# Substitutions in a minibinder designed against an SRPBCC family protein

## The starting design

The starting design was a 63-residue minibinder, two helices joined by a loop, directed at an SRPBCC family protein from an Acidimicrobiales bacterium. All structures and binding changes described here were computed, not measured.

Target sequence: MPDQIVVERSQHISAAPADVFAHVVDLTKWGQWSPWDSKDPNMQKTFTGDAGTVGSGYSWVGNRNVGEGRMTITDVDAPNRVTIDLEFLKPFKDHSVSELSVAQSGDGSQVTWKMITENTLMKKFMGIFKSLDKMVGPDFEKGLAGLKRITEA

Starting binder sequence: VEALRRMFEEALRQYRAMFDFYFGGGNGPNVTPEEYRELKRDYEEHVRAARRRYRALVRELRR

Computed backbone of the complex, before any changes:
């Protein structure tokens, strides 16, 4: 059994890498493209630190469809990569690291959303490491499609 | 044996919470009804497999 579980999705976006990255690195802009924001219009959001910098964060408390958690930027390699520590608190406790990468691809960008999480004892015992892709991947696909929509507009 | 049972029950509870969060939310599923049925079947198969592993571990401890 692997010690880590990786979920990864990619999307080609016909926009310059810097323009795409600006929407990814700034956690205050995620509501413009993330599929989760519409699931609770009354979600309480708190932003900390200077947007787009290491240490900046975003906390949310919402209904059961979005839960409760926080994100913190832990590394920035502009305009190509941001690394985000994600901690879910409700409805279940889990920790993951997300990397969003933006690379020049022709006249546009190839964007990759990668999540890495530990294959915890619970996940190993339940044997769900292959199923996690089916749980998380569709949300990543929808988020990347949203990012494409707003940056190409 | 009792500690193993508690671990197994907690694992089931957490897996149920994960499944419900990703697929059974009140705002509707991120997937089609047909896709949901297949994902639910996969979920149920994982639960059955985990229960078989649990029973085997209990049997091993009682040797």
């Amino acid at each position: 059994m692997p010690d880590q579980i990786v979920v990864e999705r990619s999307q080609h976006i016909s926009a310059a890498p810097a323009d795409v990255f600006a929407h990814v690195v700034d956690l205050t802009k995620w509501g413009q493209w993330s599929p989760w924001d519409s699931k609770d219009p009354n979600m309480q959001k708190t932003f900390t630190g200077d947007a787009g910098t290491v240490g900046s964060g975003y906390s949310w408390v919402g209904n059961r469809n979005v839960g409760e958690g926080r994100m913190t930027i832990t590394d920035v390699d502009a305009p190509n990569r941001v690394t985000i520590d994600l901690e879910f608190l409700k409805p279940f406790k889990d920790h993951s690291v997300s990397e969003l990468s933006v690379a020049q691809s022709g006249d546009g960008s190839q964007v990759t959303w990668k999540m890495i999480t530990e294959n915890t004892l619970m996940k190993k015992f339940m044997g769900i490491f292959k199923s996690l892709d089916k749980m998380v991947g569709p949300d990543f696909e929808k988020g990347l499609a949203g990012l494409k929509r707003i940056t190409e507009a | 044996v009792e500690a193993l049972r508690r671990m197994f029950e907690e694992a089931l509870r957490q897996y149920r919470a994960m499944f419900d969060f990703y697929f059974g939310g009140g705002n509707g599923p991120n997937v089609t009804p047909e896709e949901y049925r297949e994902l639910k079947r996969d979920y149920e198969e994982h639960v059955r497999a985990a229960r078989r592993r649990y029973r085997a571990l209990v049997r091993e401890l009682r040797r």

The binder's first helix lay along a largely hydrophobic surface. Its Phe8, Ala11, Leu12 and Gln14 met a patch formed by target Met122, Phe125 and Met126. Further along, binder Tyr15, Ala17, Met18, Tyr22 and Phe23 covered a region including target Phe92, Ile128 and Met135, while binder Phe21 sat among target Asn65, Val66, Phe88, Pro91 and Phe92.

In the binder's loop, Asn30 hydrogen-bonded to target Asp139 and Lys142. From the second helix, Asp42 and His46 bonded to target Ser131, and His46 and Arg53 to the backbone of target Gly127 and Phe125, respectively.

## Gln14Phe

With Gln14Phe, the complex was predicted to hold about as well as the starting one. In the first helix, Gln14 had touched only target Met122, whereas the phenyl ring also reached target Phe92, Asp94 and Lys123. Binder Ala50 gained contact with target Phe125, and binder His46 left target Ile128. The wider coverage brought no evident benefit, perhaps because part of it set a nonpolar ring beside charged residues. The substitution was not kept.

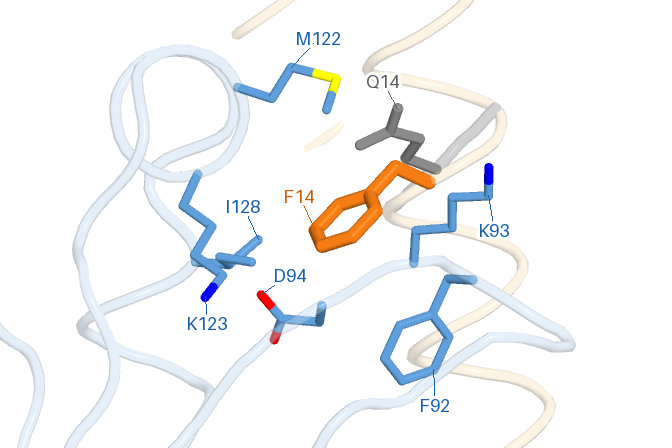
Gln14Phe near target Phe92, Asp94, Met122 and Lys123, with the old side chain in gray, the new one in orange and target residues in blue. In every panel, a dashed line is a polar contact in that particular model; the text follows the consensus of the predictions, so the two can differ.

## Gln14His

According to the prediction, the Gln14His mutant bound much as the starting design did. Histidine retained target Met122 and added Phe92, while binder His46 again lost target Ile128. Neither ring helped, suggesting that position 14 was tolerant but offered little to gain. Glutamine stayed.

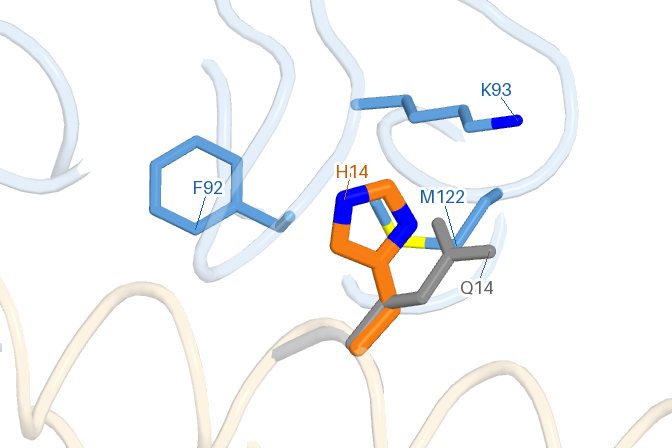
Gln14His beside target Phe92, Lys93 and Met122.

## Ala50Leu

The Ala50Leu mutant was expected to bind about as strongly as the starting design. In the second helix, leucine rested on target Met126 as alanine had. Binder His46 traded its backbone hydrogen bond from target Gly127 to Met126, and binder Asn30 reached target Pro138, but the Gln14 contact and the Asp42 hydrogen bond were lost. The extra bulk seemed to rearrange the interface without improving it, and was not adopted.

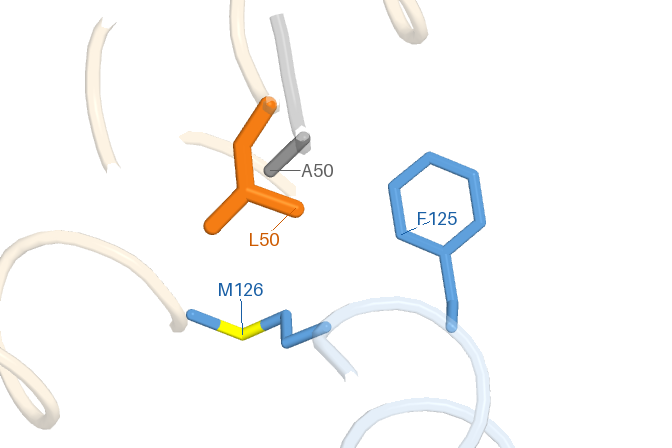
Ala50Leu beside target Phe125 and Met126.

## Phe8Ala/Tyr22Val/Asn30Lys

Against the starting design, the Phe8Ala/Tyr22Val/Asn30Lys mutant lost on predicted affinity and was discarded. It could not be placed reliably on the target, so its contacts were unknown. The substitutions removed the ring that had met target Phe125, the ring that had covered target Phe92, Met135 and Val136, and the amide bonded to target Asp139 and Lys142. Their individual effects could not be separated.

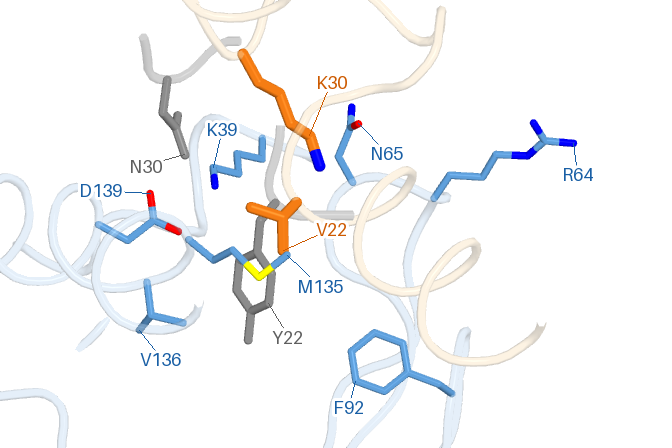
The Tyr22Val and Asn30Lys substitutions of this mutant, with target Phe92, Met135, Val136 and Asp139.

## Gln14Met/Phe21Val/Tyr22Leu

Owing to Gln14Met/Phe21Val/Tyr22Leu, the modelled complex weakened, and the set was dropped. Again, no dependable binding arrangement emerged. Besides replacing the glutamine next to target Met122, the mutant exchanged adjacent aromatic residues of the first helix for smaller aliphatic ones. These may have underfilled the surface around target Phe92, although no single substitution could be blamed.

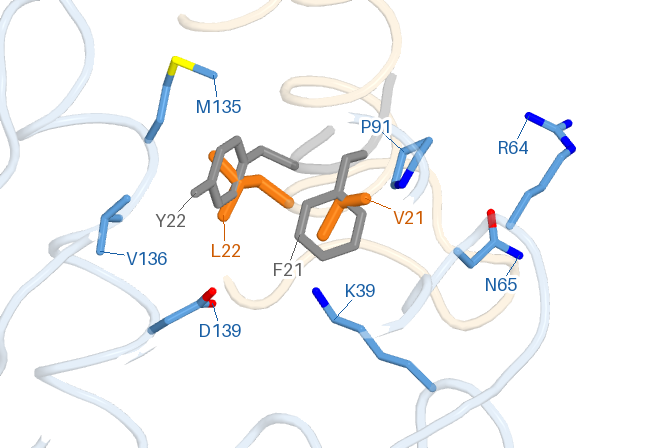
The Phe21Val and Tyr22Leu substitutions of this mutant, with target Asn65, Pro91, Met135 and Val136.

## Tyr22Gly

The prediction had the Tyr22Gly mutant binding worse than the starting design, and its position on the target was uncertain. Glycine offered no side chain to cover target Phe92, Met135 and Val136, and it also tends to destabilize helices. Every mutant lacking Tyr22 had fared worse, consistent with the ring acting as an anchor. Tyrosine was retained.

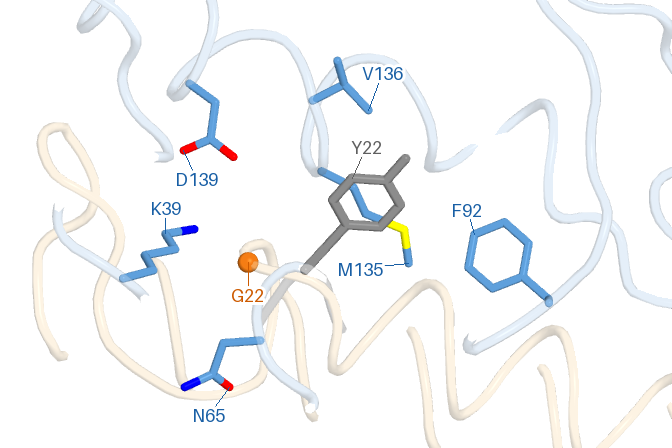
Tyr22Gly near target Phe92, Met135 and Val136.

## Phe23Leu

The Phe23Leu mutant was predicted to bind more strongly and became the best design so far. At the end of the first helix, phenylalanine had contacted target Lys134 and Met135; leucine kept only Met135. In the binder's loop, Asn27 gained a hydrogen bond to the backbone of target Ser38, and Asn30 settled against target Pro138 and Lys142. Binder Leu12 drew back from target Met126, and the hydrogen bonds from binder Asp42 to target Ser131 and from binder His46 to target Gly127 disappeared. The smaller side chain may have let the loop seat more closely.

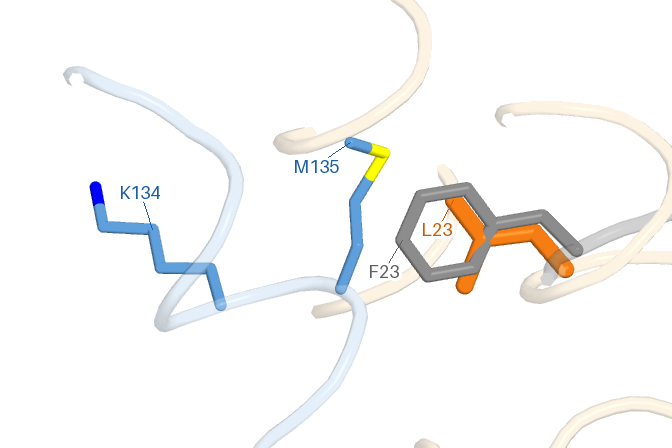
Phe23Leu beside target Lys134 and Met135.

## Leu12Lys

Against the best design so far, the Leu12Lys mutant won on predicted affinity and was carried forward. Both side chains only grazed target Met126 from the first helix. Binder His46 gained contact with target Lys130, while binder Asn30 no longer lay against target Lys142. These shifts did not clearly explain the gain, though lysine may suit a mostly exposed position better than leucine.

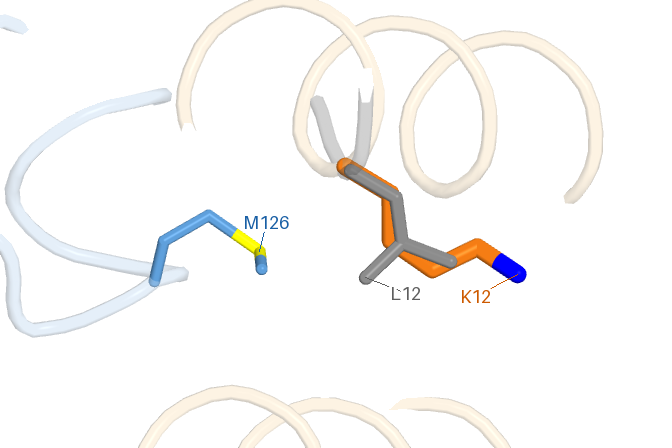
Leu12Lys near target Met126.

## His46Tyr

Owing to His46Tyr, the computed complex weakened, so histidine stayed. Both rings lay against target Lys130 from the second helix, and the contacts gave no explanation. Tyrosine may have been too large for this site beside the target's backbone.

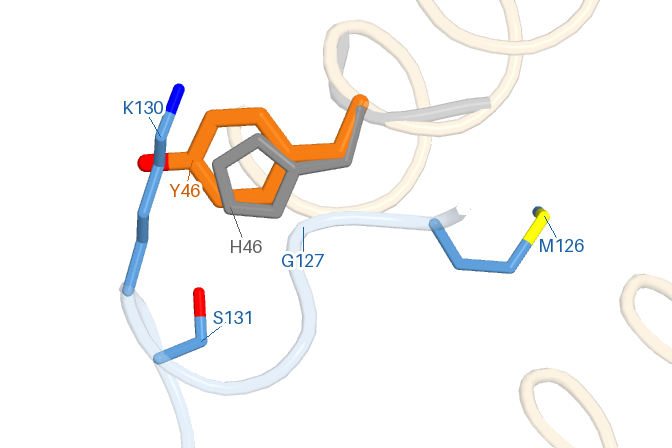
His46Tyr near target Gly127, Lys130 and Ser131.

## Phe21His

According to the prediction, the Phe21His mutant bound worse than the best design so far. Histidine kept target Asn65, Val66, Phe88 and Phe92 but lost Pro91. It hydrogen-bonded to the backbone of target Asn65, and its own backbone bonded to target Lys39. However, binder Ala17 and Tyr22 both lost target Phe92. The polar bonds apparently could not replace a nonpolar ring in this largely hydrophobic pocket, and Phe21 was kept.

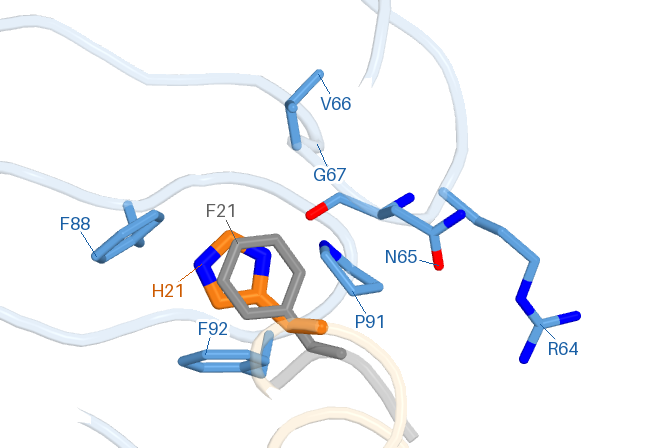
Phe21His among target Asn65, Val66, Phe88, Pro91 and Phe92.

## Ala11Gly/Asn27Asp/Asn30Gly

The Ala11Gly/Asn27Asp/Asn30Gly mutant was expected to bind more strongly and became the best design so far. Yet each substituted position lost contact. In the first helix, Gly11 only brushed target Met122 and Met126, which alanine had rested on. In the loop, Asp27 gave up the backbone bond to target Ser38 without finding a stable partner. Gly30 lost the bonds to target Asp139 and Lys142 and merely skimmed Pro138.

Elsewhere, binder Met7 reached target Leu121, and binder Tyr15 left target Met126. The contacts did not account for the improvement, and all three substitutions were carried forward without any one being credited.

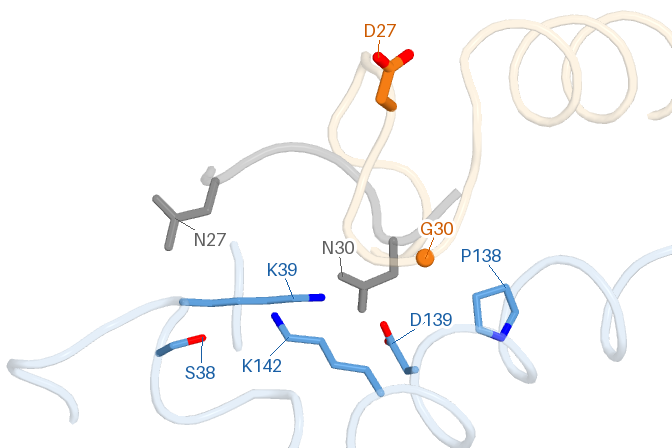
The Asn27Asp and Asn30Gly substitutions of this mutant, with target Ser38, Pro138, Asp139 and Lys142.

## Met18Tyr

Against the best design so far, the Met18Tyr mutant lost heavily on predicted affinity and was rejected. Midway along the first helix, methionine had fitted against target Phe92 and Ile128. Tyrosine kept both, added target Lys123 and Leu132, and hydrogen-bonded to target Asp94. Although binder Glu10, Gln14 and Tyr15 also gained contacts, binder Phe21 lost target Asn65, Pro91 and Phe92. The rigid ring probably pushed Phe21 partly out of its pocket.

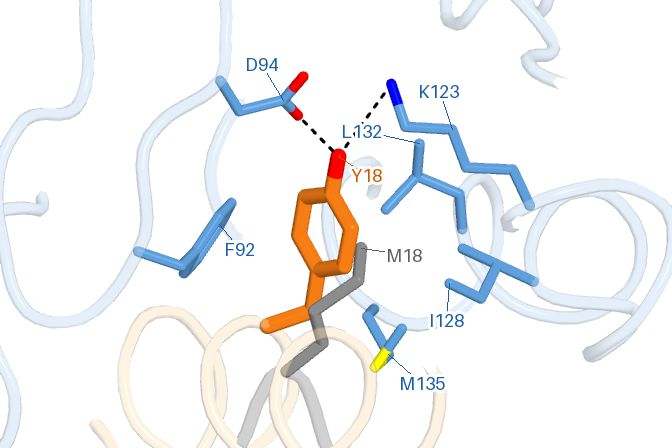
Met18Tyr among target Phe92, Asp94, Lys123, Ile128 and Leu132.

## Tyr15Phe

Owing to Tyr15Phe, the modelled complex weakened sharply, and tyrosine was retained. This first-helix residue had rested on target Ile128, and phenylalanine additionally touched target Met126, Ser131 and Met135. Binder Phe19, Asp42 and His46 gained contacts with target Met135, Ser131 and Gly127, respectively. These gains did not explain the decline. Because only the hydroxyl was removed, that group seemed important, although it had shown no steady hydrogen bond to the target.

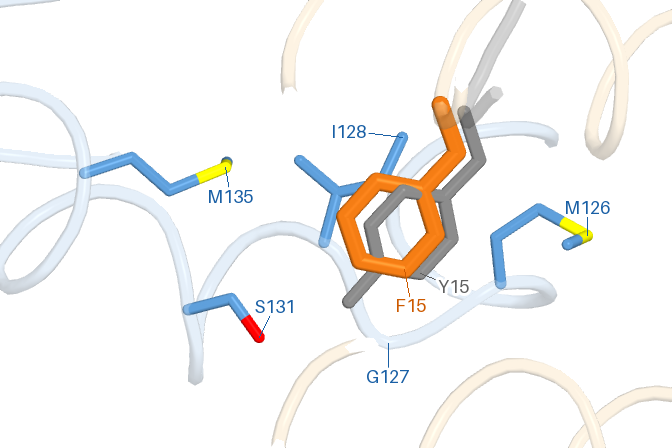
Tyr15Phe near target Met126, Ile128, Ser131 and Met135.

## Ala17Gly

In the prediction, the Ala17Gly mutant bound far worse than the best design so far and was dropped. The alanine methyl had pressed against target Phe92, whereas glycine made only glancing contact with target Pro91 and Phe92. Binder Tyr15 gained target Met126 and a hydrogen bond to Ser131, and binder Phe19 reached target Met135. These evidently did not compensate for what was probably a packing gap and a looser first helix.

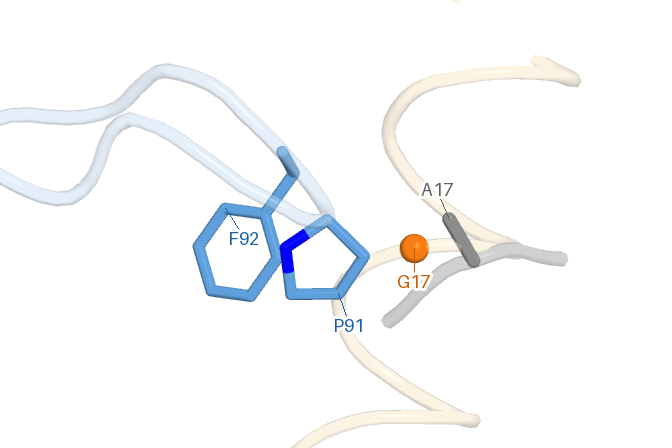
Ala17Gly beside target Pro91 and Phe92.

## Tyr15Gln

The Tyr15Gln mutant was expected to bind much less strongly and was not adopted. Glutamine kept target Ile128 and added Met126, but binder Ala50 and Leu57 in the second helix lost target Phe125. Since neither a plain ring nor a flexible polar side chain served, position 15 appeared to need the tyrosine ring and hydroxyl together.

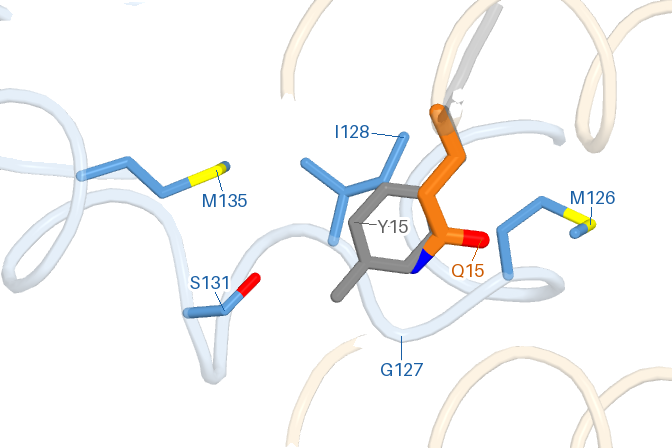
Tyr15Gln near target Met126, Ile128, Ser131 and Met135.

## Met18Lys

Against the best design so far, the Met18Lys mutant lost on predicted affinity, so methionine stayed. Lysine preserved the contacts with target Phe92 and Ile128 and formed a salt bridge with target Asp94. Binder Tyr15 and Phe19 gained the same contacts as in Ala17Gly. Placing a charge among hydrophobic residues may have cost more than the salt bridge returned. Both replacements at position 18 had reached target Asp94, and neither had helped.

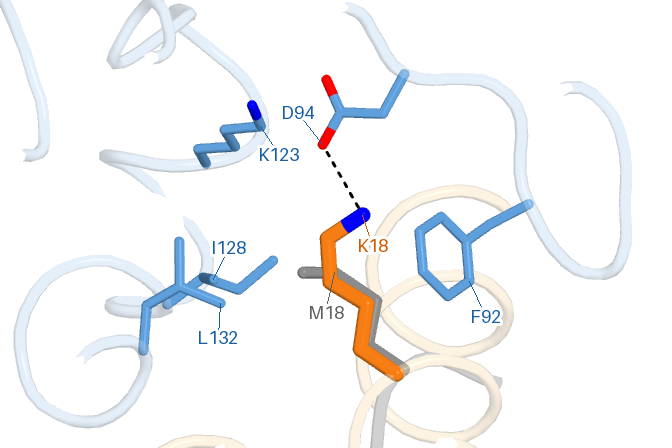
Met18Lys among target Phe92, Asp94 and Ile128.

## Gly30Asn

Owing to Gly30Asn, the computed complex strengthened, and the substitution was kept. Where glycine had skimmed target Pro138, the restored loop asparagine lay against target Pro138 and Lys142 and hydrogen-bonded to target Asp139. Binder Ala17 also gained target Pro91. This suggested that the earlier triple substitution had succeeded despite Asn30Gly, through Ala11Gly, Asn27Asp or both.

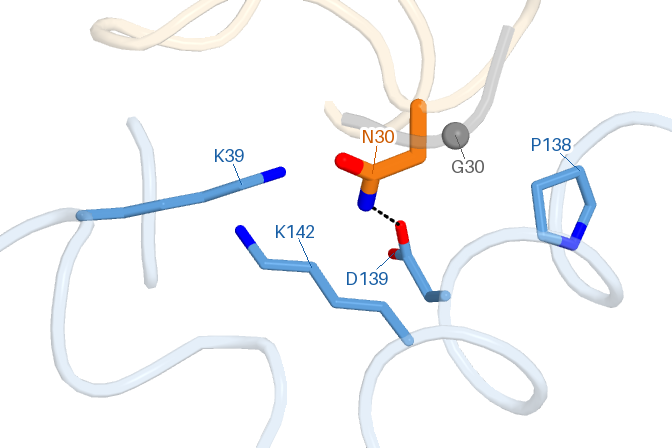
Gly30Asn beside target Pro138, Asp139 and Lys142.

## The final design

The Gly30Asn mutant was the best overall. It differed from the start by Ala11Gly/Leu12Lys/Phe23Leu/Asn27Asp and was predicted to bind far better, with a confidently modelled interface.

Final binder sequence: VEALRRMFEEGKRQYRAMFDFYLGGGDGPNVTPEEYRELKRDYEEHVRAARRRYRALVRELRR

In this complex, binder Asp27 hydrogen-bonded to target Ser38 and formed a salt bridge with Lys142, while binder Glu38 paired with target Lys134. Binder Met7, Phe8, Ala50, Arg53, Tyr54 and Leu57 surrounded target Phe125.

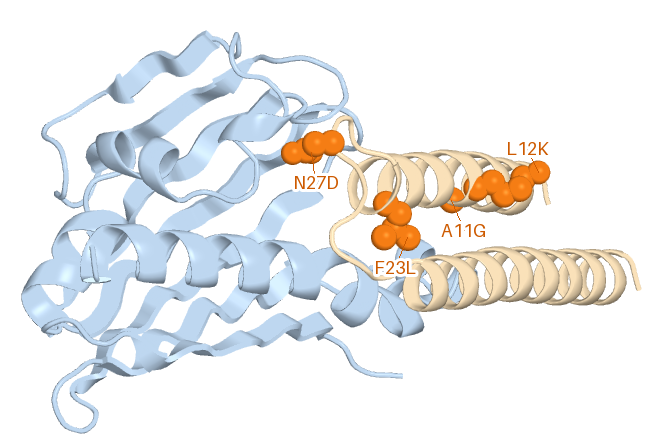
The whole final complex, with the target in pale blue, the binder in pale orange and side chains that differ from the start as orange spheres.

## What the target wants from a binder

The predictions favored a closely fitted first helix over target Phe92, Ile128 and Met135. On the binder, this meant tyrosine at 15, the small methyl of alanine at 17, flexible and uncharged methionine at 18, a nonpolar ring at 21 and tyrosine at 22. Around this core, they preferred leucine to phenylalanine at 23, lysine to leucine at 12, and histidine to tyrosine at 46. In the loop they favored asparagine at 30, facing target Pro138, Asp139 and Lys142. Asp27 and Gly11 were supported only as part of a group.

The predictions disfavored glycine at 17 or 22, bulk or charge at 18, a polar ring at 21, and the loss of either ring or hydroxyl at 15. The larger side chains tried at 14 and 50 brought no benefit. Added contacts alone were a poor guide, since several mutants gained hydrogen bonds or a salt bridge yet were predicted to bind less well.